The target was a bacterial polymerase beta nucleotidyltransferase domain-containing protein.

Target sequence: MNERRKKPLKVSIELNNRKKLLNQELKRYIRLLTKHGSPEKLILFGTLAQGELHEWSDIDLVVVEKSDLPFYQRLRKIRELIQPQVGLDIVVYTPEEFDQLQARSPFFREEIITKGKIIYEQSK

Starting nanobody, numbered sequentially along the chain: QLQLVESGGGLVQAGGSMRLSCAASGTFTVEIMGWHRQAPGKQRELVAKIHHGSTSYDDSVKGRFTISRDNTKNTVYLQMNSLKVEDTAVYYCAAMVVENLRGDYWGQGTQVTVSS

A model of the two together, with the target as the first chain:
């Protein structure tokens, strides 16, 4: 553990640039997803949601949205829409699937419900 | 179906080291893998997890335990150094597969006993 070492200035600048890029991409995703679909909820999870940023950090995103498409076709459609310029781990659950995972998966509850950050929620 | 097989547990003296392995068999893409442990009379608790190279640890094991993953073998490892008697527990491998709406997959567990 290197708690006694300060980060080099070059690494700090690269982290700031990465943070800006990730935030720009995230704002773009929210805009496109809400404009071209009807998500009930967008949840950021993983390192970006927890403030643990690295130079190579990616975006981890859960979309809760009604859909008649099979699971993998939802992913393909969304990736074609947003065309991510950073690493993106994205999943689309229907509201029913989201509720099932919340009830049945400890990893889901901890990482997405407890540690996740709701970045968009549709008004009813 | 995904199956998780743990190995590497056993008896070790305090201050010693041990490495656990968990092999995932199946065709699913595993999103999160990790280790939980359950000491006698206690609830199962998360020890460490790995998600796309990002690692997270319980505070009680930070600096002593290291989780790693070999993507070519779909296997996760837990290197446990500077073991304490308090680390004695059954260690369970667990995995989340994003398309599995029935919850997480769990291994059968492997006993780790740390003697003073």
């Amino acid at each position: 553990m290197n708690e006694r070492r300060k980060k080099p200035l070059k690494v700090s600048i690269e982290l700031n640039n990465r943070k800006k890029l990730l935030n720009q991409e995230l704002k773009r995703y929210i805009r496109l997803l809400t404009k071209h679909g009807s998500p009930e909820k967008l949840i950021l999870f993983g390192t970006l949601a927890q403030g643990e940023l690295h130079e190579w950090s990616d975006i981890d995103l859960v979309v809760v949205e009604k859909s008649d498409l099979p699971f993998y076709q939802r992913l393909r459609k969304i990736r074609e829409l947003i065309q991510p310029q950073v690493g993106l781990d994205i999943v689309v659950y229907t509201p029913e699937e989201f509720d099932q995972l919340q009830a049945r998966s400890p990893f889901f509850r901890e990482e997405i419900i407890t540690k996740g950050k709701i970045i968009y929620e549709q008004s009813k | 179906q995904l199956q998780l097989v743990e190995s590497g547990g056993g008896l070790v003296q305090a201050g010693g080291s041990m490495r656990l392995s968990c092999a995932a068999s199946g065709t699913f893409t595993v999103e999160i893998m990790g280790w939980h442990r359950q000491a006698p009379g206690k609830q199962r608790e998360l020890v460490a997890k790995i998600h796309h190279g990002s690692t997270s640890y319980d505070d009680s094991v930070k600096g002593r335990f290291t989780i790693s993953r070999d993507n070519t073998k779909n296997t996760v490892y837990l290197q446990m150094n500077s073991l304490k008697v308090e680390d004695t527990a059954v260690y369970y491998c667990a995995a989340m597969v994003v398309e599995n709406l029935r919850g997480d997959y769990w291994g059968q567990g492997t006993q780790v006993t740390v003697s003073s």

All structures and binding effects here are model predictions, and experiments might show something different.

## I32L in CDR1

The first variant swapped the binder's I32, which rested against the target's F107 and E111, for leucine. Predicted binding was about the same, and the starting design remained the incumbent, the best design so far. Leucine reached the same residues, suggesting that either aliphatic shape suited this spot.

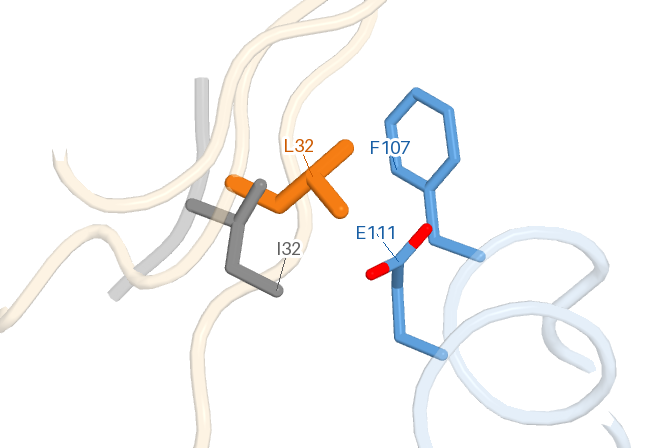
I32L beside target F107 and E111, with the old side chain in gray, the new one in orange and target residues in blue. Dashes in these pictures mark polar contacts in a single prediction; the text follows the consensus of the predictions, so the two can differ.

## E99V in CDR3

The binder's E99 lay against target F71 and Y72 and hydrogen-bonded to Y72. With valine in its place, the modelled interaction got weaker, so glutamate stayed. The variant could not be placed reliably on the target, though losing the hydrogen bond was a plausible cost.

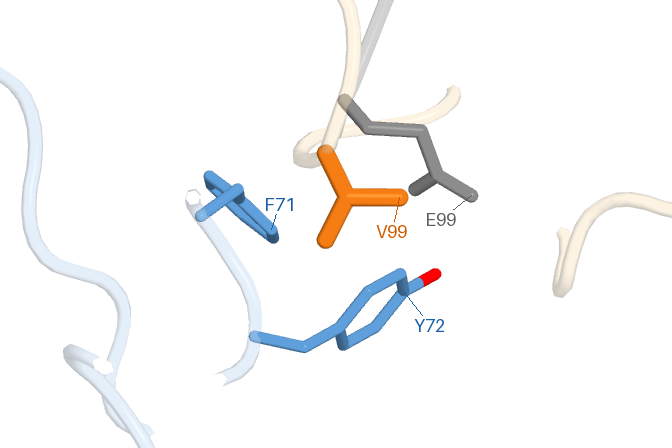
E99V laid onto the earlier design's pose, with target F71 and Y72.

## G34Q in CDR1

This change put glutamine at the binder's G34, which only grazed target F107. It was expected to hurt and was dropped. No dependable binding pose emerged, so crowding by the added side chain was only a possible explanation.

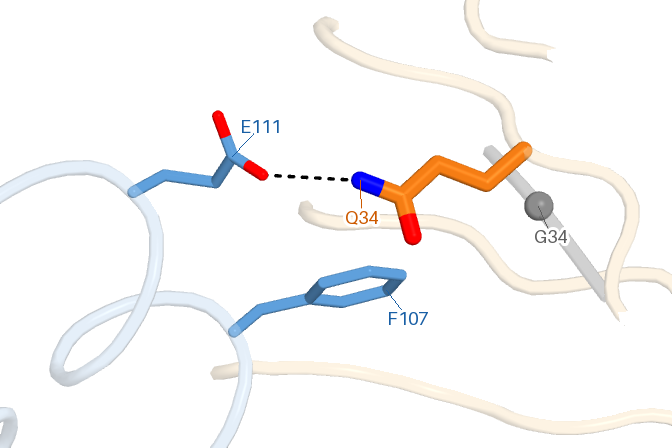
G34Q with target F107 and E111.

## G103F in CDR3

Another binder glycine, G103, made slight contact with target R104 and S105. The phenylalanine variant was predicted to bind worse, and the incumbent stood. Its position on the target was uncertain. The ring may have lacked room, or the loop may have needed glycine's backbone freedom.

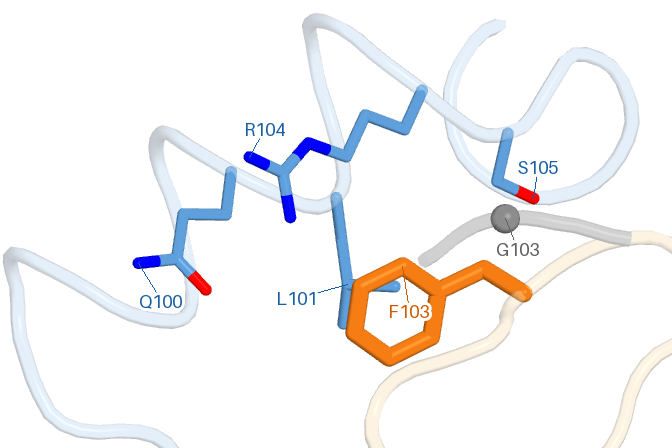
G103F laid onto the earlier design's pose, with target Q100, L101, R104 and S105.

## N100S in CDR3

Serine replaced the binder's N100, which just brushed the target's L101. The modelled interaction was essentially unchanged, and asparagine was retained. Serine made the same glancing contact, so neither polar side chain seemed to contribute much.

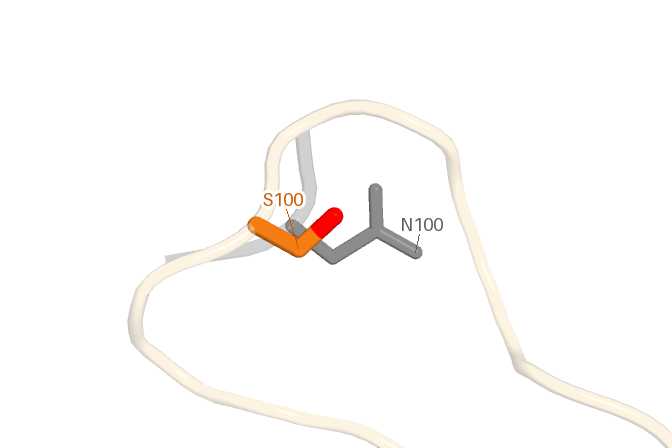
N100S, with no target residue close enough to be drawn.

## H52K in CDR2

The binder's H52 sat against target D89 and formed a hydrogen bond with it. Changing it to lysine was expected to help, and this variant became the incumbent.

K52 formed salt bridges with both D60 and D89 on the target's strands. Histidine is mostly uncharged at neutral pH, whereas lysine carries a positive charge on a long, flexible arm, probably a better match for these acidic neighbours.

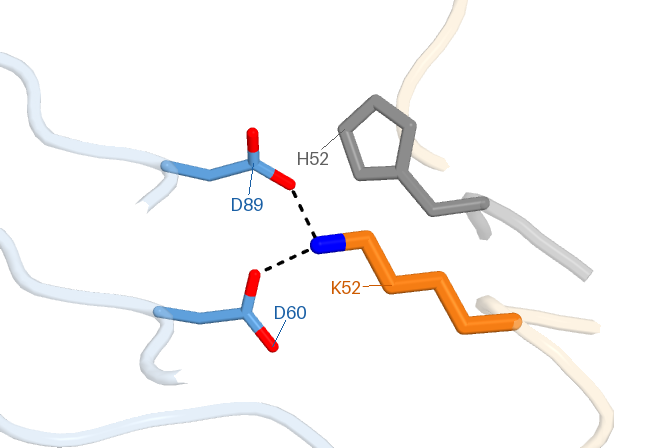
H52K with target D60 and D89.

## E99M in CDR3

In the new incumbent, binder E99 touched target F71 and still hydrogen-bonded to Y72. With methionine there, the design was predicted to bind worse, and the change was discarded.

M99 contacted target L75 instead, while the binder's L101 gained contact with target F71 and lost it with the target's own L101. Neither methionine nor valine can accept a hydrogen bond as glutamate does, which pointed to the Y72 bond as worth keeping.

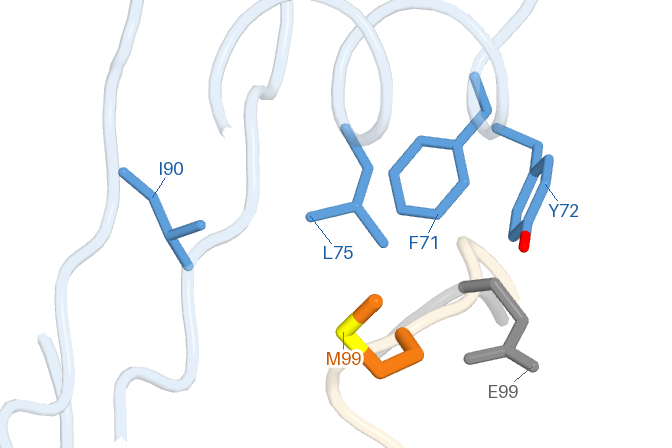
E99M with target F71, Y72, L75 and I90.

## F28I in CDR1

The binder's F28, which had no consistent contact with the target, was changed to isoleucine. Predicted binding held level, so phenylalanine stayed. Isoleucine found no lasting partner either, which likely explained the indifference.

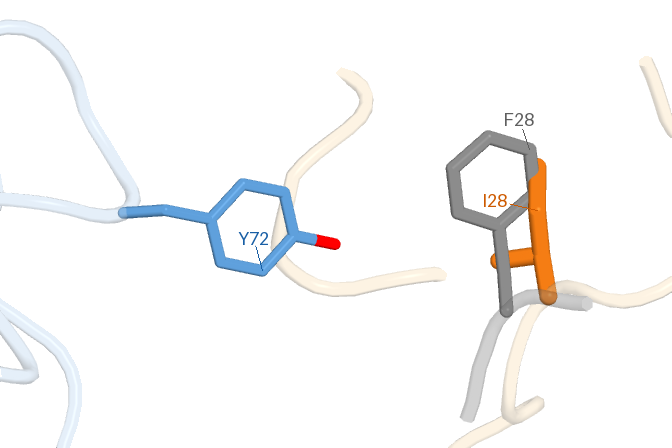
F28I with target Y72.

## L101M in CDR3

The binder's L101 nestled among target Y93, E97 and L101 and made a backbone hydrogen bond to target R104. Substituting methionine weakened the modelled interaction, and leucine was kept.

M101 still touched Y93 and E97, but the contact with target L101 and the bond to R104 were gone. Leucine's branched shape may have seated the loop in a way that a flexible, unbranched chain could not.

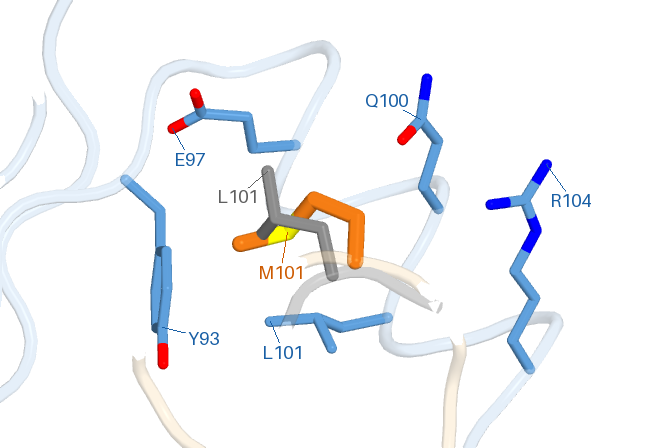
Binder L101M with target Y93, E97, Q100, L101 and R104.

## S54K in CDR2

Lysine took the place of binder S54, a hydrogen-bond partner of target E52. The change was expected neither to help nor to hurt, and it was not carried forward.

K54 lay along target Q50 and E52, with a hydrogen bond to the former and a salt bridge to the latter. These added contacts did not explain the flat result. Perhaps the cost of ordering and desolvating the lysine offset them.

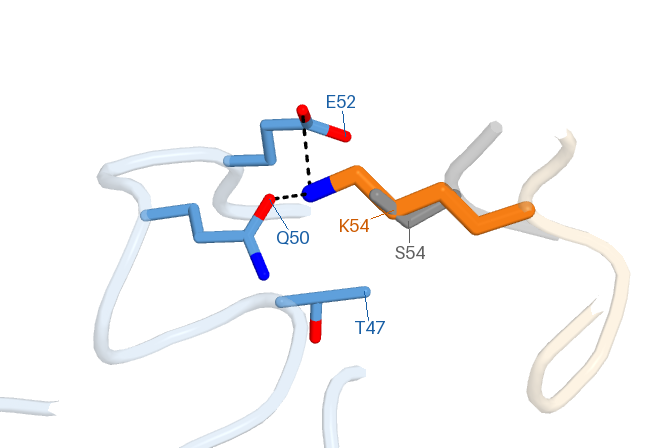
S54K with target T47, Q50 and E52.

## M96F in CDR3

The binder's M96, which pressed against target F107 and F108, became phenylalanine. The modelled interaction got stronger, and M96F joined H52K in the incumbent.

F96 had the same partners as methionine, so the gain probably came from the quality of the fit. A rigid aromatic ring could offer a broader surface to these helical phenylalanines while giving up less freedom on binding.

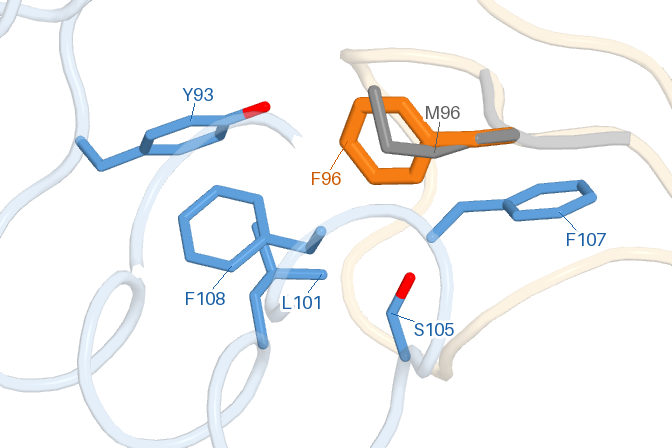
M96F with target Y93, L101, S105, F107 and F108.

## V98Y in CDR3

Binder V98 touched target F71 and made a backbone hydrogen bond to Y93. The variant with tyrosine here was predicted to bind better and took over as the incumbent.

Y98 kept the backbone bond but traded F71 for target F45, D89 and V91, adding a hydrogen bond to D89. Tyrosine likely suited this mixed surface by pairing a nonpolar ring with a polar tip. Binder E31 also ceased to lie close to the similarly charged target D60, which may have contributed.

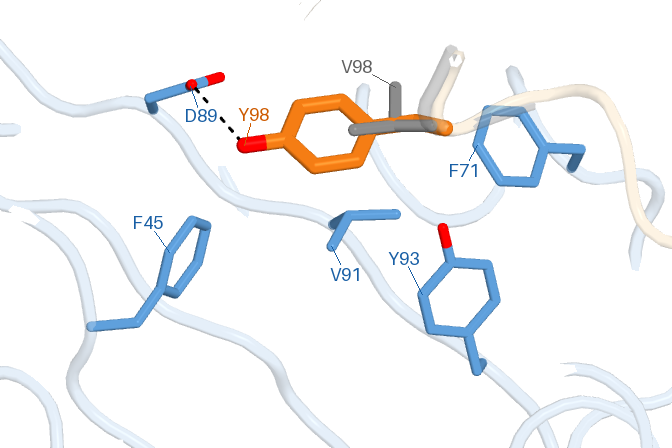
V98Y with target F45, F71, D89, V91 and Y93.

## L101R in CDR3

Arginine was tried at binder L101, which still contacted target Y93, E97 and L101 and held its backbone bond to R104. This change was expected to hurt, leaving the incumbent in place.

R101 touched target F71, Y93 and E97 and formed a salt bridge with E97, but also approached the positive target R74. Like methionine, it gave up the target L101 contact and the R104 bond. That shared loss was the likeliest cause, with charge repulsion a possible extra cost.

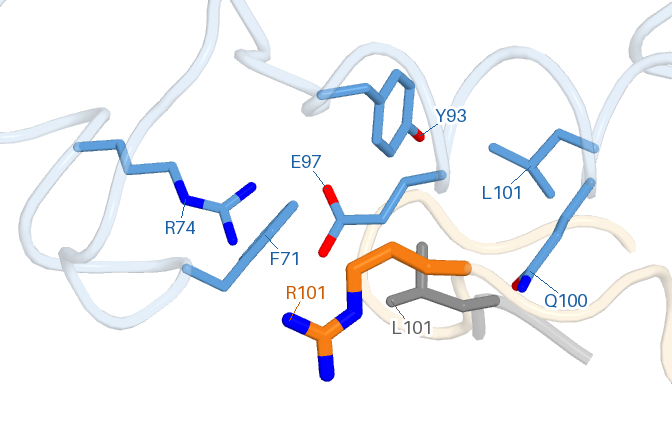
Binder L101R with target F71, R74, Y93, E97, Q100 and L101.

## S54H in CDR2

By now binder S54 only skimmed target Q50 and E52. Replacing it with histidine made no appreciable difference to predicted binding, and serine remained. H54 leaned on both residues and hydrogen-bonded to each. As with lysine, extra contact with this polar patch seemed to be worth little.

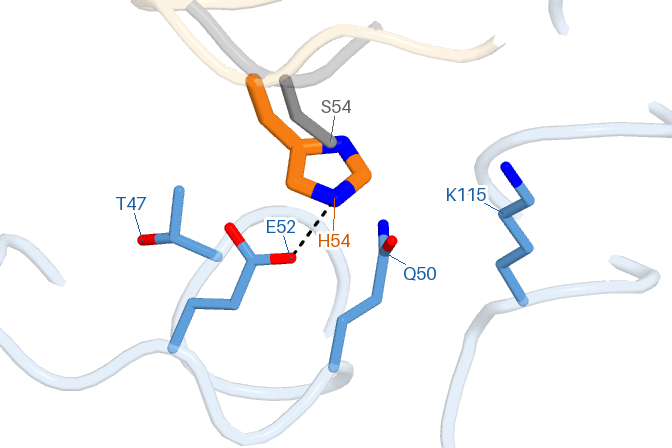
S54H with target T47, Q50, E52 and K115.

## E31R in CDR1

The binder's E31 held a negative charge close to the equally negative target D89. A change to arginine reversed that charge. The variant was predicted to bind better and became the incumbent.

R31 formed a salt bridge with D89. The benefit may have come from removing a repulsion, adding an attraction or both, since no neutral residue was tried to separate the effects.

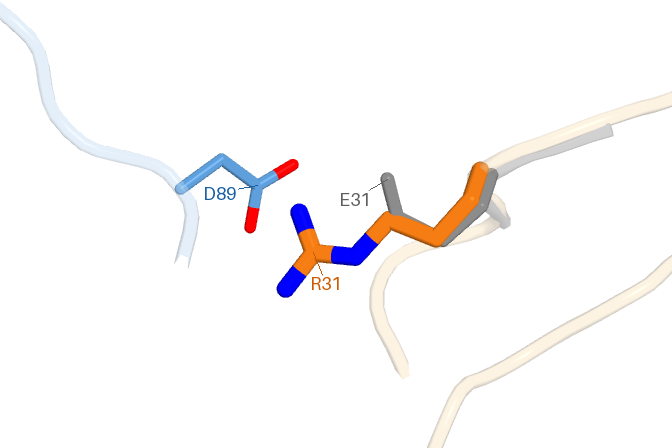
E31R with target D89.

## G34H in CDR1

Histidine replaced binder G34, still in only faint contact with target F107. The modelled interaction got far weaker, and the change was rejected.

H34 itself lay against F107, but other contacts disappeared: binder I32 with target E111, binder H36 with target F107, and binder H51 with target F45. Taken with the glutamine variant, this suggested that a bulky side chain here pushed the surrounding interface out of place.

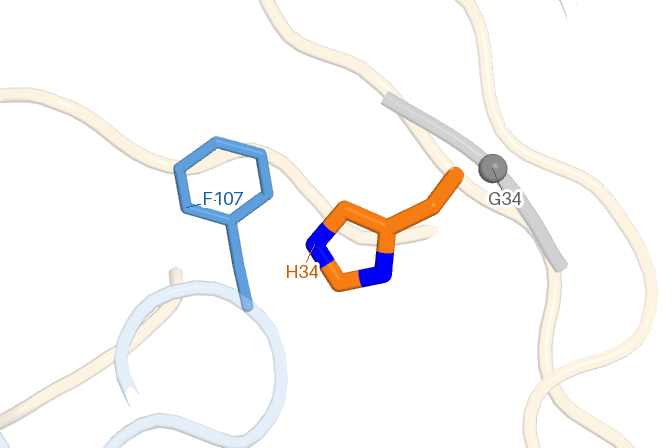
G34H with target F107.

## The resulting design

The best design overall carried E31R/H52K/M96F/V98Y. It was predicted to bind far better than the start, and its interface was modelled with confidence.

Final sequence: QLQLVESGGGLVQAGGSMRLSCAASGTFTVRIMGWHRQAPGKQRELVAKIHKGSTSYDDSVKGRFTISRDNTKNTVYLQMNSLKVEDTAVYYCAAFVYENLRGDYWGQGTQVTVSS

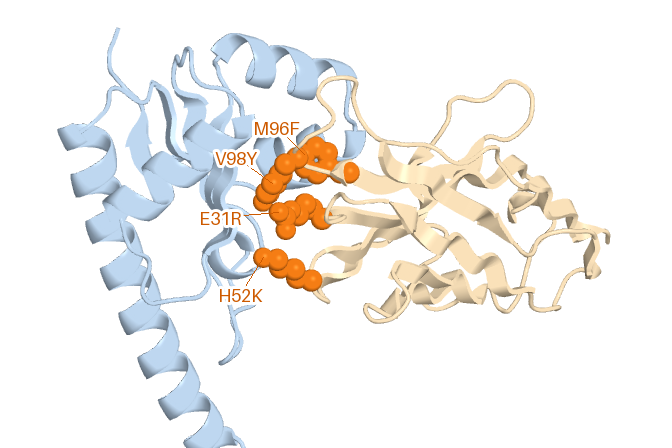
The whole final complex, with the target in pale blue, the binder in pale orange and the side chains that differ from the start as orange spheres.

## What this target wants from a binder

The predictions favored positive charge facing the target's D60 and D89, supplied by binder K52 and, at D89, by R31. Beside them, they preferred tyrosine to valine at binder position 98, where it could cover target F45 and V91 while hydrogen-bonding to D89.

Around target F107, they favored a close, largely nonpolar fit. Binder I32, H36, K49, A94, F96 and D104 all met that ring, with aromatic F96 also reaching F108. Polar links bordered the patch, from binder K49 to target E111 and from binder D104 to target S105 and the F107 backbone. Elsewhere in CDR3, the preferred residues were glutamate at 99, hydrogen-bonded to target Y72, and leucine at 101, set against target Y93, E97 and L101.

On these predictions, a binder should avoid bulk at glycines 34 and 103, an acidic residue at 31, nonpolar replacements for E99, and longer, flexible replacements for its L101. Binder positions 28, 32, 54 and 100 tolerated the changes tried but gained nothing in predicted binding, even where new contacts appeared.